Nanobody variants against a Porphyromonas DUF1858 protein

The target is a DUF1858 domain-containing protein from Porphyromonas, or possibly one domain of it.

Target sequence: MTDTTPLLITPETKVGTMLDRYPELIDTLVSLSDRYRNLTNPILRKSVAPRTPLKLAAQMGGVDLALLVNTLRQAVGQPLLDLPK

Starting nanobody, numbered sequentially along the chain: EVQLVESGGGVVQPGGSLRLSCAASGFTFSSYNMYWYRQAAGIERELIASISPEGETHYVDSVKGRFTISRDNSENTMYLQMNSLRAEDTGLYYCAKVPWEDLLYALLFFPESLVWGQGTLVTVSS

Structure prediction before any mutation:
């Protein structure tokens, strides 16, 4: 299915939804924190990632929220957001 | 006290079968998703199968079609039937659960915080 509508990456974006659209971002996530390595497991990718907003992923992974969101946005060519740290 | 106790491991030839058990106590077993992990020497633990309270199952591709996870809520026991075993299946097998039924993100971020059994060893060799 070809979907030309971009998925905007924000603190509320679910990790599972983002990775469905931009599967290459798994490597970007793991580079930011080793705590994201379990997203490579298809069981967790299907069952937990759809429930996990990036805000929660930042908190749990120990990554600054602005850094997480804007690194992901930059990787897919989206303008950076002015987010609180 | 929450406990998970794995059993049923052993030595088997390639192509053989084993049935693992995970006896659970100290919590409401029927309310929790349950998980099998395995760990080969020198590698991190890998989640390979899950079963929901309602009996819905999921597997990684490397075991799908060969392994069957099941549960008996009346006996507080989860099982893993392993068929067509290969040398790459050798390792310690652990059952696991999240500390609280609403804490599923621990599987992603804090696997060290899960409740684990002691493991049961499966060796597949000729």
């Amino acid at each position: 299915m070809t979907d030309t509508t971009p998925l905007l990456i924000t603190p509320e974006t679910k990790v599972g939804t983002m990775l469905d659209r931009y599967p290459e971002l798994i490597d970007t996530l793991v580079s930011l924190s080793d705590r994201y390595r379990n997203l490579t497991n298809p069981i967790l990718r299907k069952s937990v990632a759809p429930r996990t907003p990036l805000k929660l992923a930042a908190q749990m992974g120990g990554v600054d929220l602005a850094l997480l969101v804007n690194t992901l946005r930059q990787a897919v060519g989206q303008p950076l957001l002015d987010l609180p740290k | 006290e929450v406990q998970l106790v794995e059993s049923g491991g052993g030595v088997v030839q390639p192509g053989g079968s084993l049935r693992l058990s995970c006896a659970a106590s100290g919590f409401t077993f029927s309310s929790y998703n349950m998980y099998w992990y395995r760990q080969a020497a020198g590698i991190e633990r890998e989640l390979i199968a899950s079963i929901s309270p309602e009996g819905e199952t999921h597997y990684v591709d490397s075991v799908k079609g060969r392994f069957t996870i099941s549960r008996d809520n009346s006996e507080n026991t989860m099982y893993l039937q392993m068929n067509s075993l290969r040398a790459e299946d050798t390792g310690l097998y652990y059952c696991a659960k999240v500390p609280w039924e609403d804490l599923l993100y621990a599987l992603l971020f804090f696997p060290e915080s899960l409740v684990w059994g002691q493991g049961t060893l499966v060796t597949v060799s000729s």

All the structures and effects on binding below are a structure prediction model's educated guesses, not measurements.

1. From what the model says, Leu107Phe in CDR3 likely diminishes binding relative to the starting nanobody, which is the reference until a variant beats it. Leu107 rests against the target's Leu44, and with Phe there the model cannot place the nanobody reliably. Both side chains are hydrophobic, so the trouble is presumably the size and flat shape of the ring. Leu107 stays.

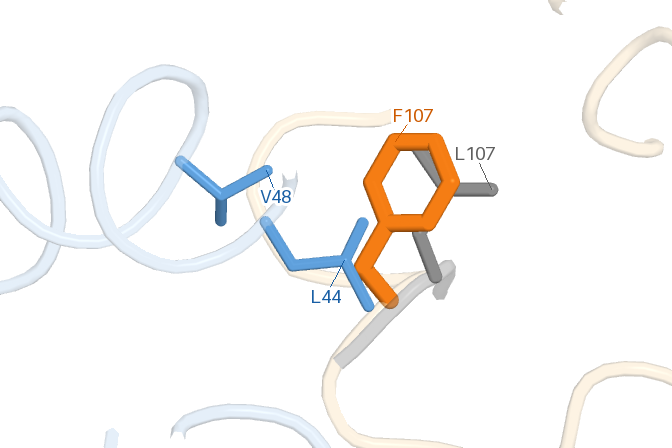
Leu107Phe beside target Leu44 and Val48, with the old side chain in gray, the new one in orange and target residues in blue. The close-ups each come from a single predicted structure, whose polar contacts are dashed; the text follows the consensus of the predictions, so the two can differ.

2. In silico, Pro111Asp in CDR3 should lower affinity for the target sharply. Pro111 only grazes the target's Asn38, yet the Asp variant has no dependable binding mode. So light a contact hardly explains the loss. Proline restricts the backbone, and it may be holding the neighboring Leu108, Phe109 and Phe110 in position against the target, though the new charge could also be at fault.

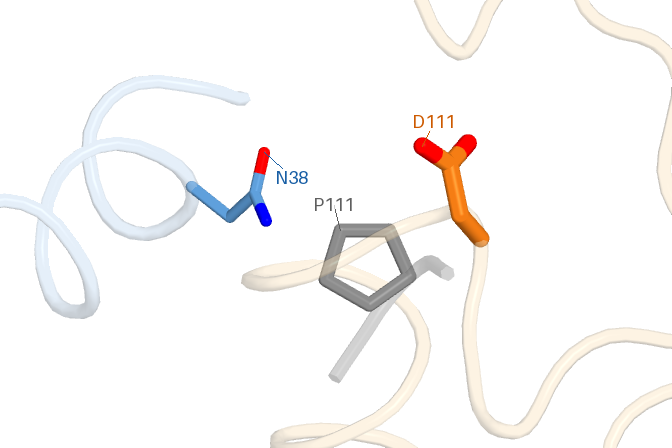
Pro111Asp near target Asn38, with the variant laid onto the earlier design's pose.

3. With Tyr105Phe in place, the target is predicted to be engaged about as well as by the reference. This CDR3 ring lies against the target's Leu56 and Met60 with or without its hydroxyl, which suggests that the nonpolar ring is the useful part. The binder's Phe110 loses its contact with target Arg35, at no evident overall cost. The edit is not carried forward.

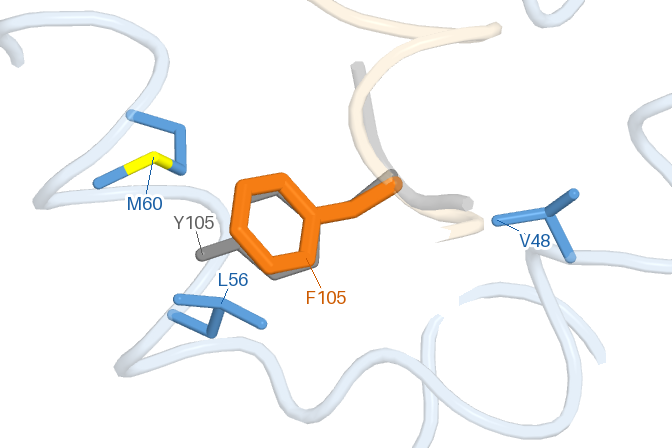
Tyr105Phe with target Val48, Leu56 and Met60.

4. Going by the model, Tyr105Phe+Leu107Ala likely has little effect on binding. Phe105 keeps the contact with target Met60 but not Leu56, and Ala107 only brushes target Asn38 and Leu44, where leucine sat firmly against the latter. In this pairing, then, a full leucine at 107 is dispensable, and the position seems to take a smaller side chain more easily than a larger one. The reference is unchanged.

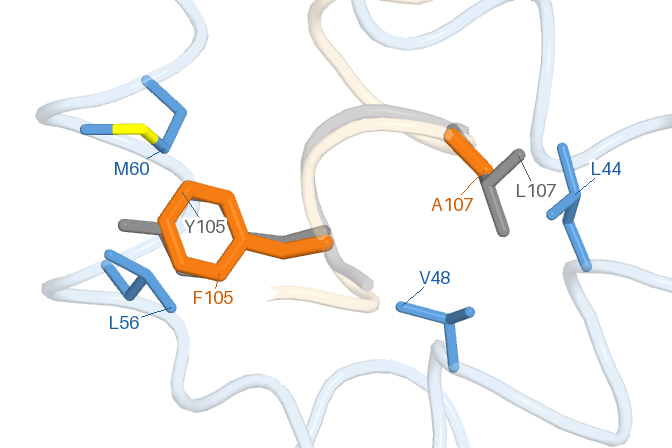
Tyr105Phe+Leu107Ala with target Leu44, Val48, Leu56 and Met60.

5. In silico, Pro111Gly should weaken affinity greatly. The proline's faint contact with target Asn38 again gives way to a complex the model cannot settle on. Glycine adds neither charge nor bulk, so those cannot be the common cause of the two losses at this position. Both Gly and Asp free a backbone that proline restrains, which supports the idea that Pro111 shapes CDR3.

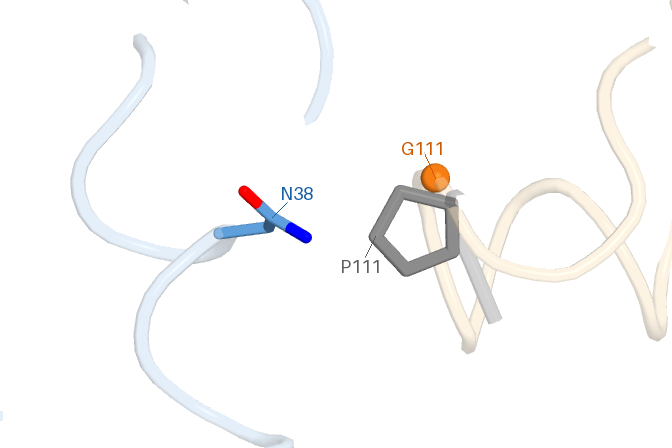
Pro111Gly near target Asn38, with the variant superimposed on the earlier design's pose.

6. With Phe110Glu in CDR3, the modelled engagement of the target is far worse than the reference's. Phe110 leans on the target's Arg35 and Met60, while the Glu variant finds no convincing placement. An acid near an arginine can look attractive, but arginine also offers a hydrocarbon stem and a flat face, and methionine pairs well with aromatic rings. A short, charged side chain probably cannot replace that packing.

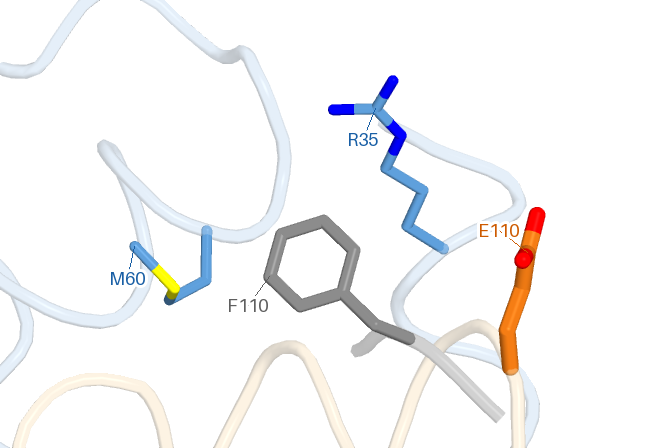
Phe110Glu with target Arg35 and Met60.

7. From what the model says, His58Lys in CDR2 likely enhances binding. Both residues lie against the target's Ile43, and no new salt bridge or hydrogen bond appears, so the contacts do not explain the gain. One possibility is that lysine's flexible methylene chain fits along the isoleucine better than a ring does, leaving its charge in water. This variant becomes the reference.

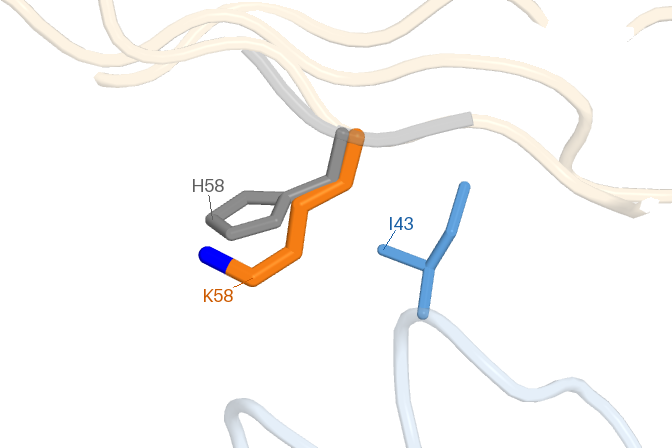
His58Lys next to target Ile43.

8. In silico, Tyr105Arg+Phe109His should leave affinity far below that of the new reference. Before the edits, Tyr105 touches target Leu56 and Met60, and Phe109 nestles among target Tyr36, Thr52, Ala57 and Met60. Afterwards there is no trustworthy pose. Both edits bring polar groups to a largely nonpolar patch, where shedding their water is probably costly, but the blame cannot be divided between them. Neither is kept.

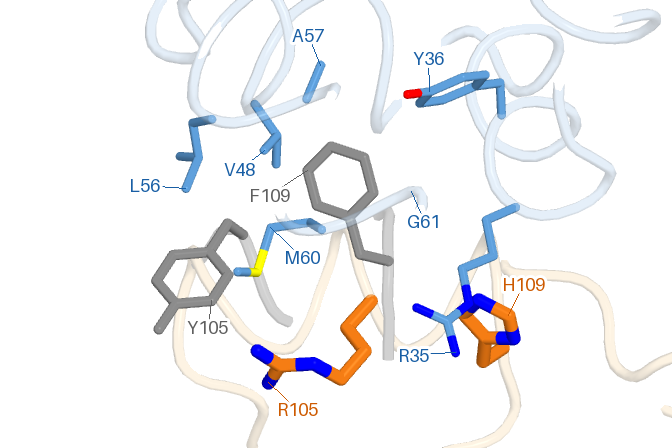
Tyr105Arg+Phe109His laid onto the earlier design's pose, with target Arg35, Tyr36, Val48, Leu56, Ala57, Met60 and Gly61.

9. With Pro53Ser+Ser113Ala in place, the target is expected to be held about as well as by the reference. Position 53 is in CDR2 and position 113 in CDR3, and neither makes a consistent target contact before or after. Unlike Pro111, this proline appears replaceable, so each loop proline has to be judged in its own setting. The reference still carries only His58Lys.

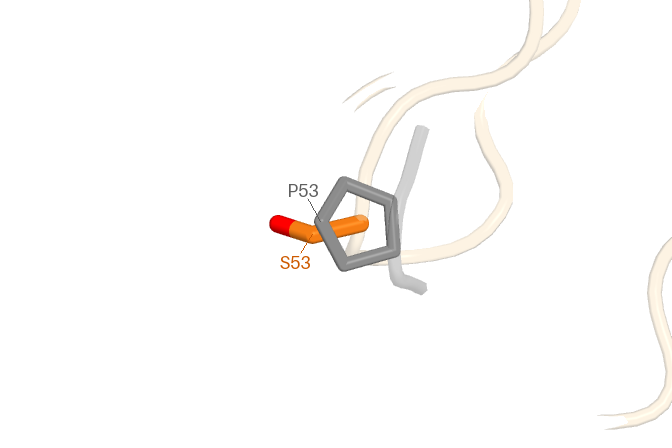
Pro53Ser, with no target residue close enough to be drawn.

10. According to the model, Leu107Asp likely diminishes binding severely. Leucine's contact with target Leu44 is gone, and the docking as a whole becomes uncertain. Alanine is tolerated here in variant 4, so a shorter side chain alone is an unlikely cause. More plausibly, a carboxylate is poorly accommodated against the target's leucine, which offers it no polar partner.

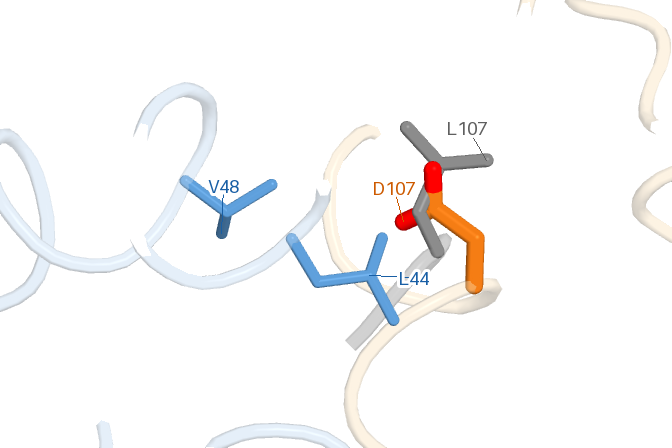
Leu107Asp beside target Leu44 and Val48.

11. In silico, Lys58Phe should cut affinity steeply. Lys58 runs alongside target Ile43, and although phenylalanine might seem a natural partner for isoleucine, the model no longer finds a clear binding arrangement. The order at this position is Lys, then His, then Phe. That suggests a spot that favors a flexible chain or a polar tip over a rigid, wholly nonpolar ring. Lys58 stays.

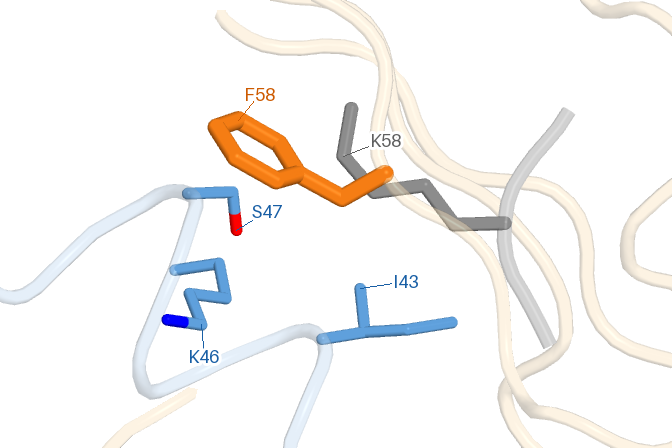
Lys58Phe with target Ile43, Lys46 and Ser47.

12. With Pro53Ser+Leu107Pro in place, the target is predicted to be engaged better than by the reference. Ser53 has no regular partner on the target, Pro107 preserves the contact with target Leu44, and further along CDR3 the binder's Glu112 gains a salt bridge to target Arg35. Proline may stiffen the loop in a shape that allows this pairing. The quiet result of variant 9 fits that reading, but neither edit is tested alone, so the gain belongs to the pair. Both join His58Lys in the new reference.

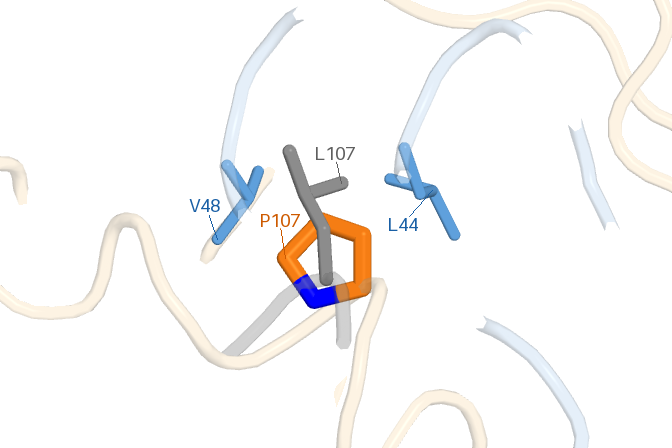
Leu107Pro beside target Leu44 and Val48.

13. From what the model says, Tyr105Asn likely weakens binding by a wide margin. In the current reference Tyr105 sits against target Leu56, whereas Asn only skims target Val48, Thr52 and Leu56. A salt bridge between the binder's framework Glu44 and target Arg37 also disappears. A small amide presumably cannot cover this nonpolar surface as a ring does, and the lost bridge hints that the disturbance spreads beyond the loop.

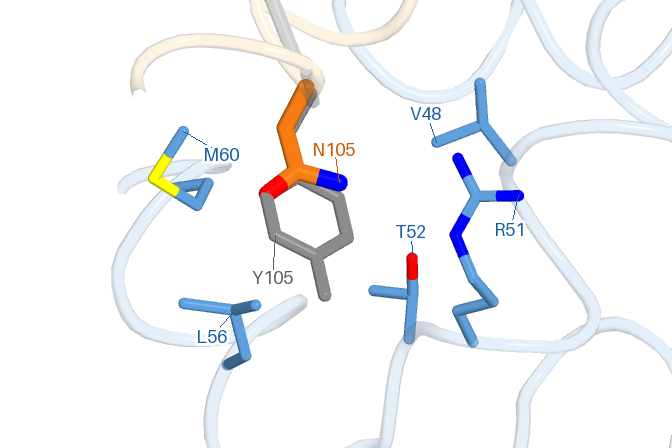
Tyr105Asn with target Val48, Arg51, Thr52, Leu56 and Met60.

14. In silico, Ser50Ala+Tyr105Phe should lower affinity a great deal. Ser50 in CDR2 makes only glancing contact with target Ile43 and Tyr105 meets target Leu56, yet the double variant cannot be docked with any certainty. Tyr105Phe is harmless in variant 3, which raises the possibility that the Ser50 hydroxyl has a structural role. However, the reference has gained three edits since then and Ser50Ala is not tested alone, so the cause remains open. Both edits are dropped.

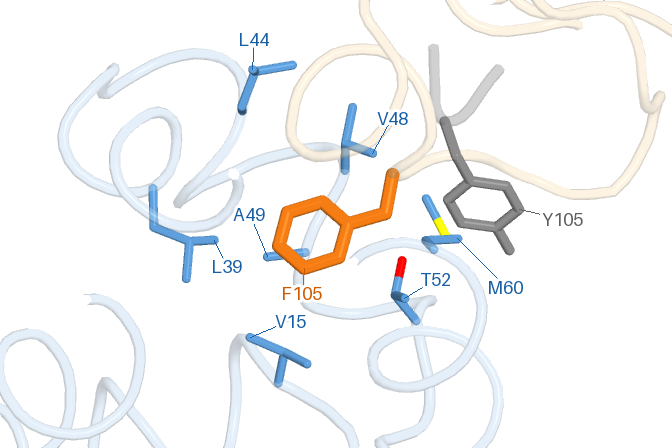
Tyr105Phe with target Val15, Leu39, Leu44, Val48, Ala49, Thr52 and Met60.

15. With Phe110Tyr in place, the computed hold on the target is far poorer than the reference's. Tyr110 retains the contacts with target Arg35 and Met60 and even adds a hydrogen bond to the Met60 backbone, but the binder's Pro107 comes away from target Leu44. Making room for the hydroxyl may shift the loop, although these contacts do not fully account for so large a drop. An extra hydrogen bond is no guarantee of a better interface.

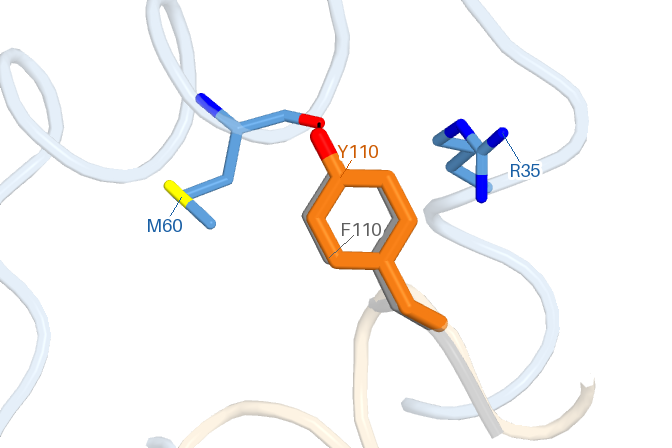
Phe110Tyr with target Arg35 and Met60.

16. By the model's account, Phe110Arg likely diminishes binding drastically. The ring's packing against target Arg35 and Met60 is lost, and no well-defined complex takes its place. Repulsion between the two arginines could contribute, but Glu and Tyr also fare badly here. The simplest inference covering all three is that this site needs a nonpolar ring with nothing polar attached.

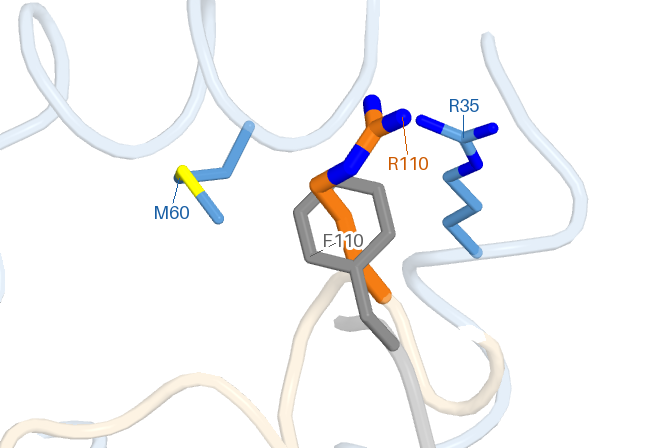
Phe110Arg with target Arg35 and Met60.

17. In silico, Leu108Trp in CDR3 should reduce affinity heavily. Leu108 fits among target Asn38, Leu39 and Val48 and makes a backbone hydrogen bond with Asn38. With Trp, the model is unsure where the nanobody belongs. The indole is probably too large for this space, and pushing the loop outward would sacrifice the hydrogen bond along with the packing.

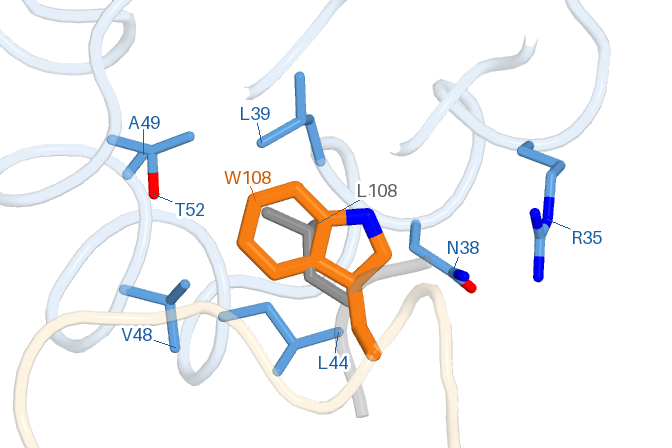
Leu108Trp among target Arg35, Asn38, Leu39, Leu44, Val48, Ala49 and Thr52.

18. With Pro107Asp in place, the target is predicted to be engaged far worse than by the reference. Asp107 gives up proline's contact with target Leu44 and finds no lasting substitute. The binder's Leu108 loses both its hydrogen bond and its packing with target Asn38, and the bridge from binder Glu44 to target Arg37 breaks. New contacts, from Ala106 to target Met60 and from Phe109 to target Asn38 and Leu39, do not compensate. The loop seems to reseat itself, in keeping with the poor tolerance for Asp in variant 10.

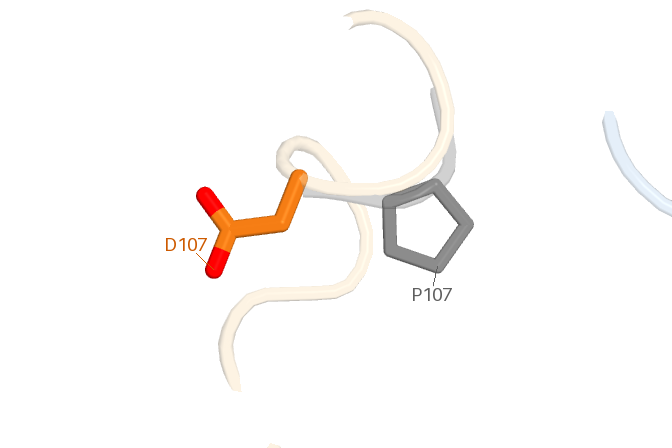
Pro107Asp, with the old binder laid onto the new pose and no target residue near enough to be drawn.

19. From what the model says, Ala106Leu in CDR3 likely enhances binding. Neither Ala nor Leu touches the target consistently, so direct contacts offer no explanation. The larger side chain might pack within the nanobody or bias the loop toward its bound shape, but that is conjecture. The edit is kept.

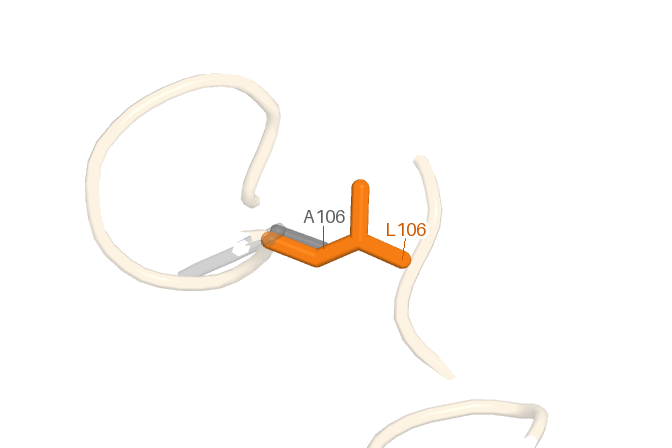
Ala106Leu, with no target residue close enough to be shown.

The best design overall is variant 19, which carries Pro53Ser+His58Lys+Ala106Leu+Leu107Pro and is predicted to bind far better than the starting nanobody.

Final sequence: EVQLVESGGGVVQPGGSLRLSCAASGFTFSSYNMYWYRQAAGIERELIASISSEGETKYVDSVKGRFTISRDNSENTMYLQMNSLRAEDTGLYYCAKVPWEDLLYLPLFFPESLVWGQGTLVTVSS

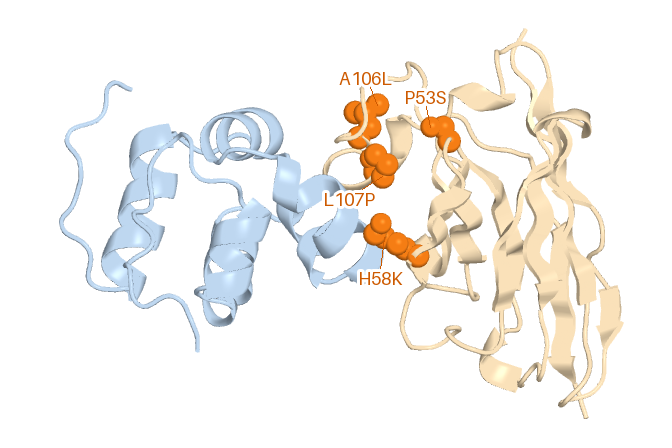
The whole final complex, with the target in pale blue, the binder in pale orange and the side chains that differ from the start as orange spheres.

For this target, the predictions favor a hydrophobic CDR3 laid across a mostly helical surface. Its core is Leu108 against target Asn38, Leu39 and Val48, Phe109 against target Tyr36, Thr52, Ala57 and Met60, and Phe110 against target Arg35 and Met60. Backbone hydrogen bonds link Leu108 to target Asn38 and Phe109 to target Arg35. Position 105 does best with an aromatic ring, which in the final design also meets target Met60. Around this core, the favored residues are a compact nonpolar one at 107 facing target Leu44 (Pro in the best design, together with Ser53), Pro at 111 and Leu at 106, the last two probably acting through loop shape.

Outside that core, the model prefers Lys at 58, which ends up along target Ile43, Lys46 and Ser47. The framework's Leu47 and Val60 cover the target stretch from Asn41 to Leu44, and salt bridges run from binder Glu44 to target Arg37 and from binder Glu112 to target Arg35, though no variant tests those four binder residues.

The predictions argue against extra bulk at 107 or 108, Asp at 107, Phe at 58, a small polar residue at 105, a charge or even a hydroxyl at 110, and a looser backbone at 111. They also disfavor Tyr105Arg+Phe109His and Ser50Ala+Tyr105Phe as pairs, so keeping Phe109 and Ser50 is the cautious choice.